Substitutions in a nanobody against a Bacillaceae sporulation protein

The target is a sporulation protein from Bacillaceae: MNQTLAYLREALANYADRHHAVAIHLYKKLRSKPYKNEEQFVRDLSQKEAAFLDRMLRQEMKYAKEEQDDVRIHHLNEIYEQLI

The starting nanobody, numbered sequentially along its chain, is the first parent sequence: EVQLVESGGGLVQPGRSLTLSCAASGFTSSAYLMGWYRQAPGKQRELVAAISRLFIKYADSVKGRFTISRDNAKNSIYLQMNSLRPEDTALYYCAAYDNRLVQEYWGQGTQVTVSS

All structures and effects on binding here are computed predictions, plausible but not measured.

1. Do A31S and E104Y together make this binder stickier to the target? No, it is predicted to be far less sticky. In the parent sequence, A31 in CDR1 has no steady contact with the target, and E104 in CDR3 only grazes target R58. With both replaced, the nanobody cannot be placed reliably on the target. Such sparse contacts do not explain the loss, and this candidate cannot separate the two substitutions.

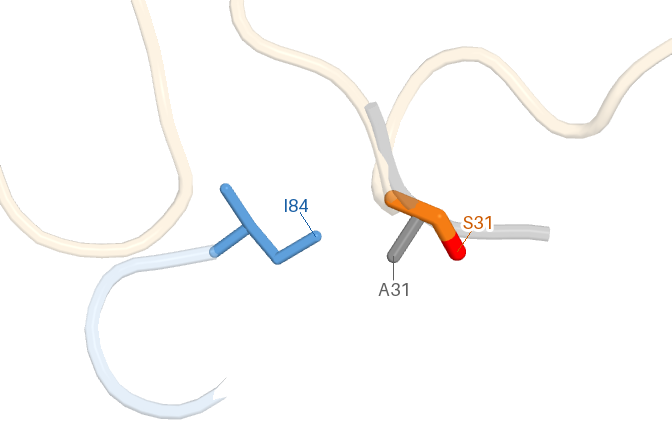
A31S near target I84, with the candidate laid onto the parent's pose, the old side chain in gray, the new one in orange and the target in blue. In every panel, a dashed line is a polar contact in that particular model; a bond that most other predictions lack is treated as absent in the text.

2. Is it true that E104Y alone would leave binding unaffected? No, predicted binding drops sharply. The glutamate only brushes target R58, yet with tyrosine there is no dependable bound arrangement. Its negative charge may help attract that arginine from a distance. Whatever the cause, E104Y is enough to harm this parent sequence without A31S.

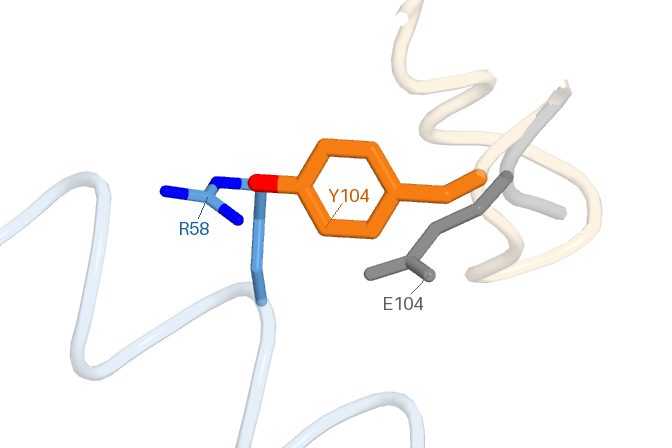
E104Y beside target R58, overlaid on the parent's pose.

3. Does the R53W candidate outperform the parent sequence at binding? No, it is predicted to underperform badly. R53 in CDR2 hydrogen-bonds to the backbone of target Q82 and I84 and rests against I84. With tryptophan, no convincing complex emerges. A rigid ring with a single donor probably cannot replace a flexible arginine that reaches several backbone oxygens.

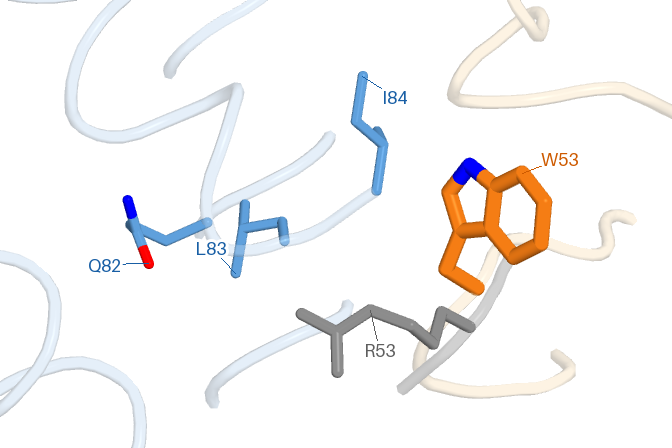
R53W with target Q82, L83 and I84, overlaid on the parent's pose.

4. Which direction does binding move with V102E? Steeply downward, in the prediction. V102 in CDR3 nestles against target M61 and K65, and its backbone hydrogen-bonds to K65. Glutamate might seem a natural partner for that lysine, but the candidate has no well-defined placement. The site likely prefers a nonpolar group against the methionine and the lysine's hydrocarbon stem.

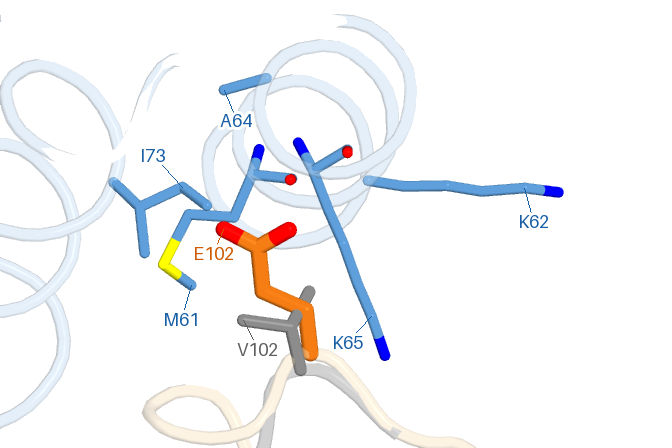
V102E among target M61, K62, A64, K65 and I73, overlaid on the parent's pose.

5. Imagine a binder that differs from the parent sequence only by N99R. How would its affinity compare? Its predicted affinity is much lower. N99 in CDR3 hydrogen-bonds to target N77 and E81 while lying against N77 and Y80. Arginine could in principle pair with E81, but the binding mode becomes uncertain, suggesting that it is too long for a space that suits a short amide.

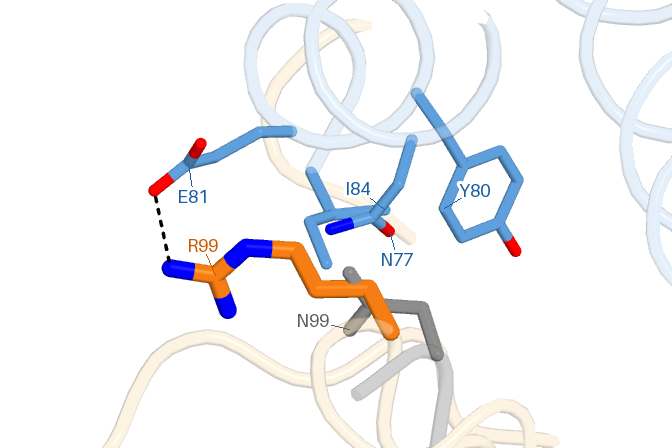
N99R with target N77, Y80, E81 and I84.

6. Does R100N impair binding to the target? Yes, modelled binding is severely impaired. R100 in CDR3 forms a salt bridge with target E81, whereas the asparagine candidate finds no trustworthy position on the target. Asparagine is short and neutral, so it presumably lacks both the reach and the charge to engage that glutamate in the same way.

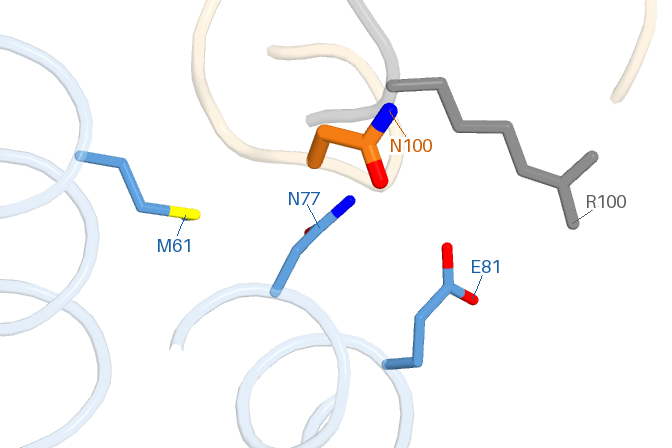
R100N with target M61, N77 and E81, overlaid on the parent's pose.

7. Do L33Y and R100Y together make the binder stickier? No, it is expected to be much less sticky. L33 in CDR1 leans on target R58, and binder R100 pairs with target E81. With tyrosine at both positions, the complex cannot be modelled with confidence. Crowding near R58 and loss of the charge pair are both plausible causes, but neither substitution is isolated here.

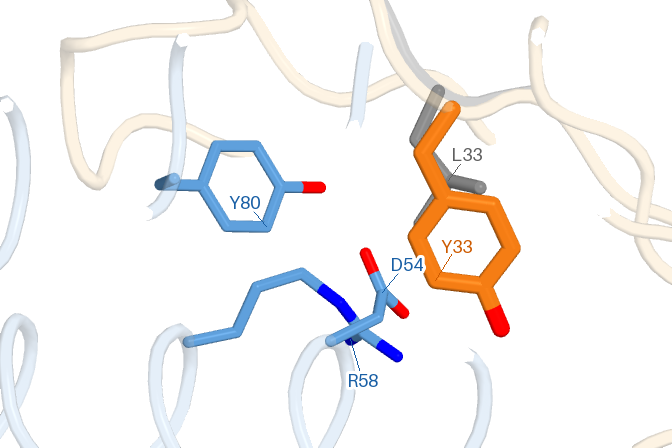
L33Y with target D54, R58 and Y80, overlaid on the parent's pose.

8. Is it true that V102D would leave binding unaffected? No, computed binding falls a long way. Valine's fit against target M61 and K65 gives way to an uncertain placement of the whole nanobody. Aspartate is closer to valine in size than glutamate is, so the two results suggest that a carboxylate is unwelcome here at either length.

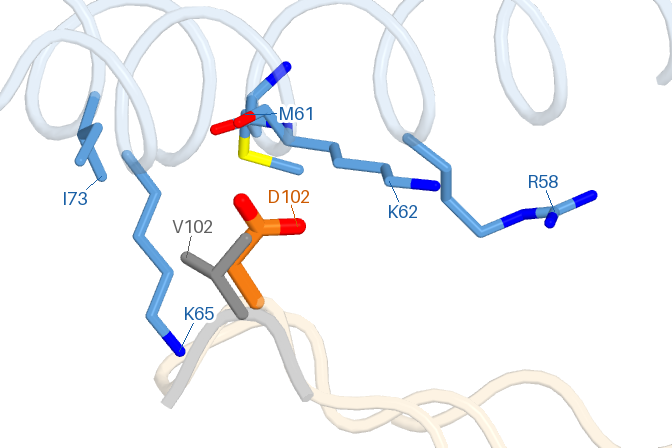
V102D among target R58, M61, K62, K65 and I73, overlaid on the parent's pose.

9. Does the S52V candidate outperform the parent sequence? No, it underperforms in predicted binding. Serine and valine at this CDR2 position both just skim target L83 and I84. The differences appear elsewhere, as binder L33 loses its packing against target R58 and binder L54 against target A50. The branched side chain may nudge the loops out of position without adding useful contact of its own.

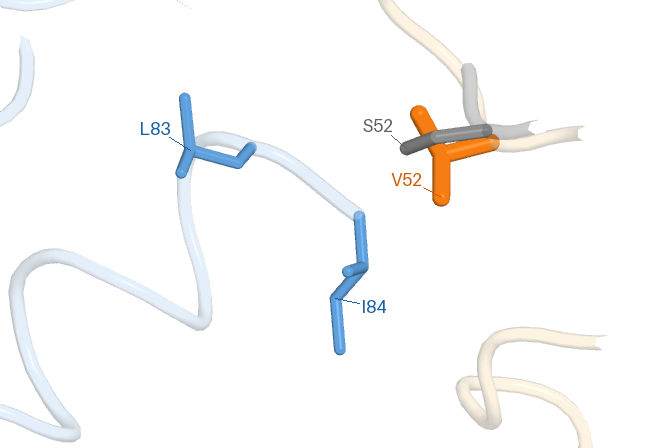
S52V beside target L83 and I84.

10. Which direction does binding move with R100L? Predicted binding moves far downward. The salt bridge to target E81 disappears, and leucine makes only glancing contact with target N77 and E81. The binder's neighboring N99 also loses its hydrogen bond to E81. Together with R100N, this suggests that a long, positively charged side chain suits this polar patch better than a neutral one.

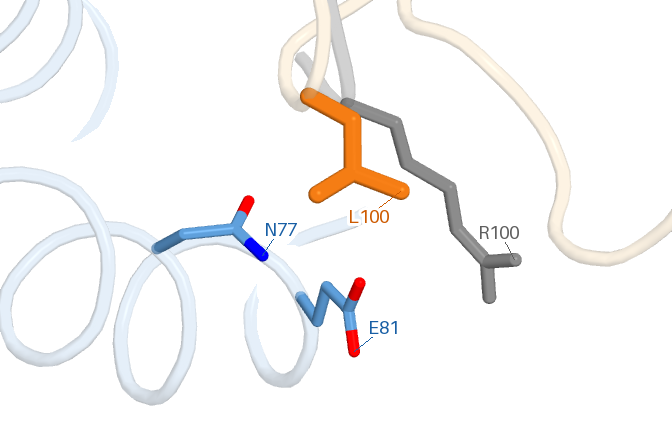
R100L beside target N77 and E81.

11. Suppose the only change to the parent sequence is L54R. How would affinity compare? It is predicted to be lower. L54 in CDR2 sits against target A50 and L83. Arginine keeps the L83 contact and adds a hydrogen bond to the backbone of target Q82, but gives up A50. The new bond apparently does not make up for placing a charge where leucine spans two nonpolar residues.

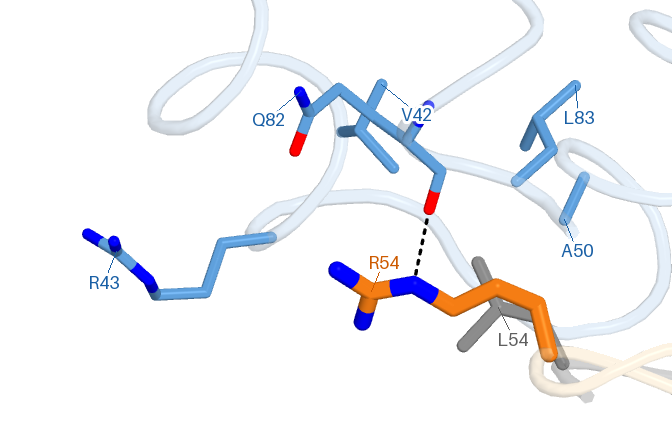
L54R with target V42, R43, A50, Q82 and L83.

12. Does V102W impair binding? Yes, the predicted impairment is large. Valine fits against target M61 and K65, while the tryptophan candidate has no reliable docking position. An indole offers plenty of nonpolar surface but is probably too bulky. Alongside the two acidic substitutions, this points to a need for a side chain that is both compact and nonpolar.

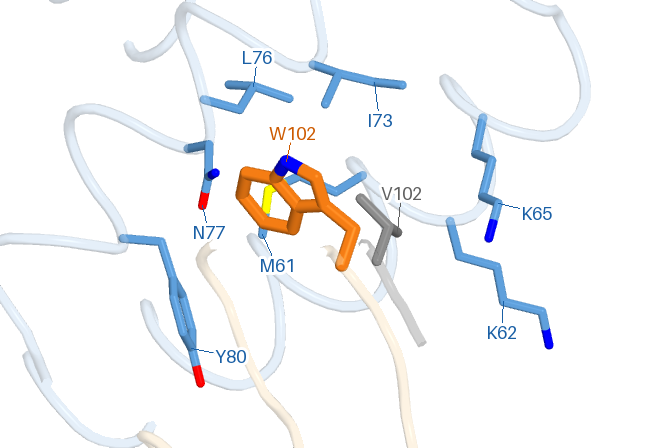
V102W among target M61, K62, K65, I73, L76, N77 and Y80, overlaid on the parent's pose.

13. Does K57W make the binder stickier to the target? Yes, it is predicted to be stickier. K57 in CDR2 holds its positive charge close to that of target R55. Tryptophan makes no lasting contact with the target, so the gain more likely comes from relieving repulsion than from new packing. K57W is carried forward and is part of the parent sequence from here on.

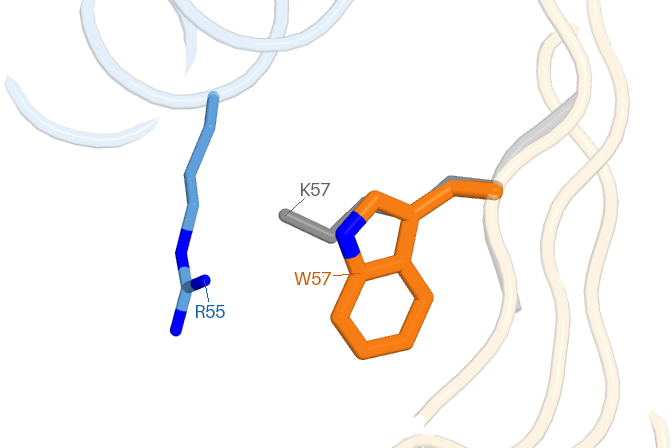
K57W near target R55.

14. Is it true that F55R would leave binding unaffected? No, binding is expected to drop greatly. F55 in CDR2 covers target Q47, A50, A51 and D54 along a helix. The new arginine instead lies against target L83 and hydrogen-bonds to its backbone. Binder S52 and L54 gain contact with target I84, and binder E104 forms a salt bridge with target R58. However, binder L33 leaves R58, and binder R53 loses its bond to target Q82 and its packing against I84. The ring seems to anchor an arrangement that the new contacts cannot match.

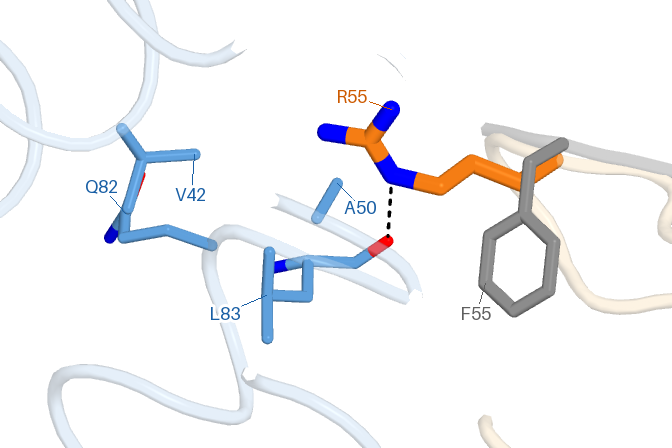
F55R with target V42, A50, Q82 and L83, with the parent binder laid onto the new pose.

15. Does the Q103D candidate outperform the parent sequence? No, they are predicted to bind about alike. Glutamine and aspartate at this CDR3 position each make only marginal contact with target K65, so the added charge yields no salt bridge. Binder V102 loses its backbone hydrogen bond to K65 at no evident net cost. The parent sequence keeps Q103.

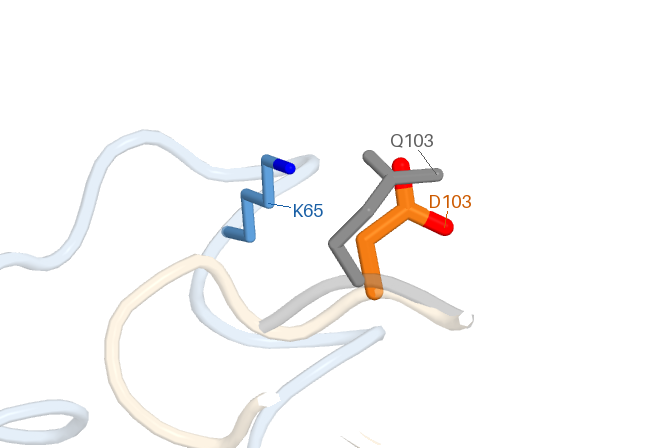
Q103D beside target K65.

16. Which direction does binding move with L54F? Sharply downward, as modelled. Leucine bridges target A50 and L83, whereas phenylalanine settles against target Q82, L83 and I84. Binder R53 also loses its hydrogen bond to the Q82 backbone. Being hydrophobic is evidently not enough, and the larger ring may disturb its neighbor because it cannot fit where leucine sits.

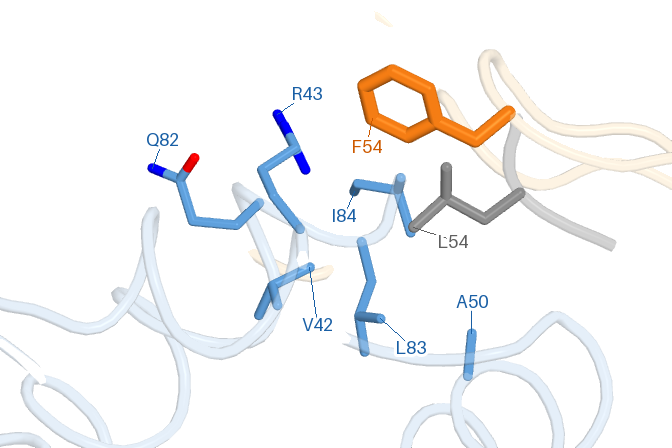
L54F with target V42, R43, A50, Q82, L83 and I84.

17. Imagine the parent sequence with only L54Q added. How would its affinity compare? Computed affinity is far lower. Glutamine contacts target L83 and I84 in place of A50 and L83. Binder S52 gains contact with I84, but binder R53 loses its bond to target Q82, and binder F55 slips off target A51. All three replacements for L54 give up A50, suggesting that leucine's shape and nonpolar character help seat CDR2.

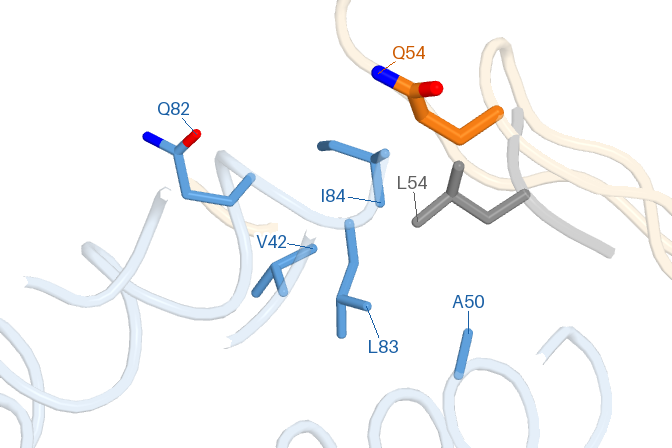
L54Q with target V42, A50, Q82, L83 and I84.

18. Do R53P and N99S together impair binding? Yes, predicted binding suffers heavily. Proline still touches target I84 but cannot donate arginine's hydrogen bonds to the Q82 and I84 backbone. Serine keeps the bond to target N77 and the contact with Y80, but loses the bond to E81 and the packing against N77. Binder L54 also leaves target A50. Both loops lose contacts, so the blame cannot be assigned to either substitution.

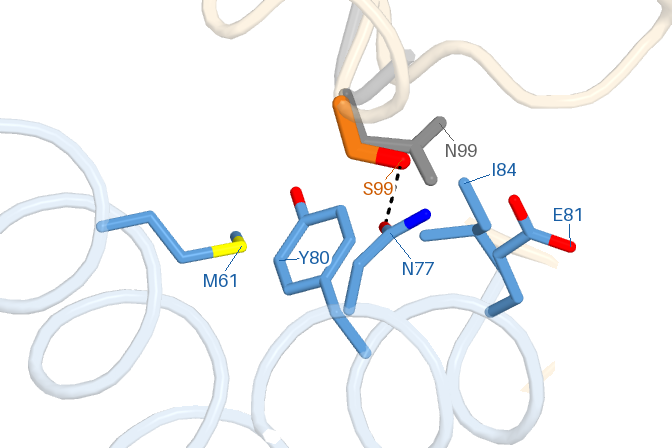
N99S with target M61, N77, Y80, E81 and I84.

19. Do S29V and E104Y together make the binder stickier? Yes, it is stickier in the prediction, and both substitutions are kept. Position 29 in CDR1 has no steady target contact as either serine or valine. Y104 hydrogen-bonds to target R58, which the glutamate only grazes. That bond may help, yet E104Y alone is very damaging in the starting sequence. Its effect therefore appears to depend on S29V, K57W or both, in a way the contacts do not explain.

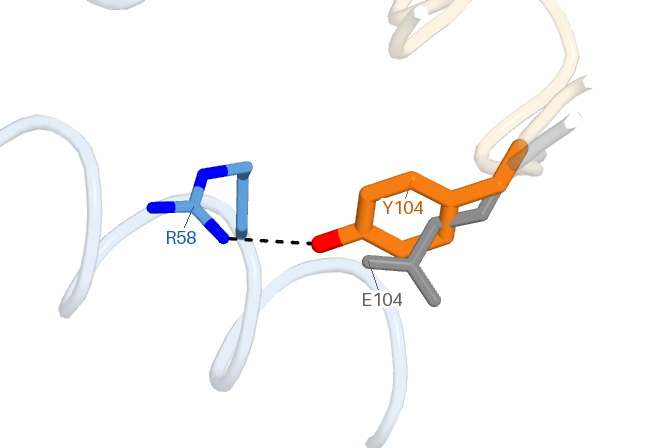
E104Y beside target R58.

The best design overall carries S29V, K57W and E104Y. Its interface is modelled with confidence, and it is predicted to bind far better than the starting nanobody.

Its sequence is: EVQLVESGGGLVQPGRSLTLSCAASGFTVSAYLMGWYRQAPGKQRELVAAISRLFIWYADSVKGRFTISRDNAKNSIYLQMNSLRPEDTALYYCAAYDNRLVQYYWGQGTQVTVSS

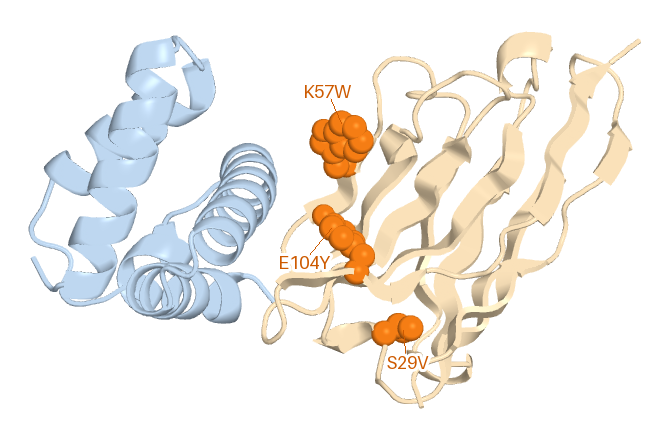
The whole final complex, with the target in pale blue, the binder in pale orange and the side chains that differ from the start as orange spheres.

The predictions favor a binder that holds this target with both CDR2 and CDR3. In CDR2, they favor arginine at 53 to bond with the backbone at the target's C-terminal end, leucine at 54 to span target A50 and L83, and phenylalanine at 55 to cover the helix from Q47 to D54. In CDR3, they favor a short amide at 99 for target N77 and E81, and a compact nonpolar residue at 102 for target M61 and K65. Arginine is preferred at 100 over the replacements tried, although its salt bridge is not among the final design's contacts.

Around target R58, the favored design has binder L33 and Y97 for packing, with Y97 also reaching target M61 and Y80, while the backbones of binder L101 and V102 bond to target K65. Tyrosine at 104 adds a hydrogen bond to R58, but is favored only in the candidate that also has V29 and W57.

The predictions argue against a positive charge at binder position 57 near target R55, an acid or a large ring at 102, a long side chain at 99 and a branched one at 52. They also disfavor substitutions at 54 and 55 that gain contact with the target's last few residues at the cost of the hold around A50.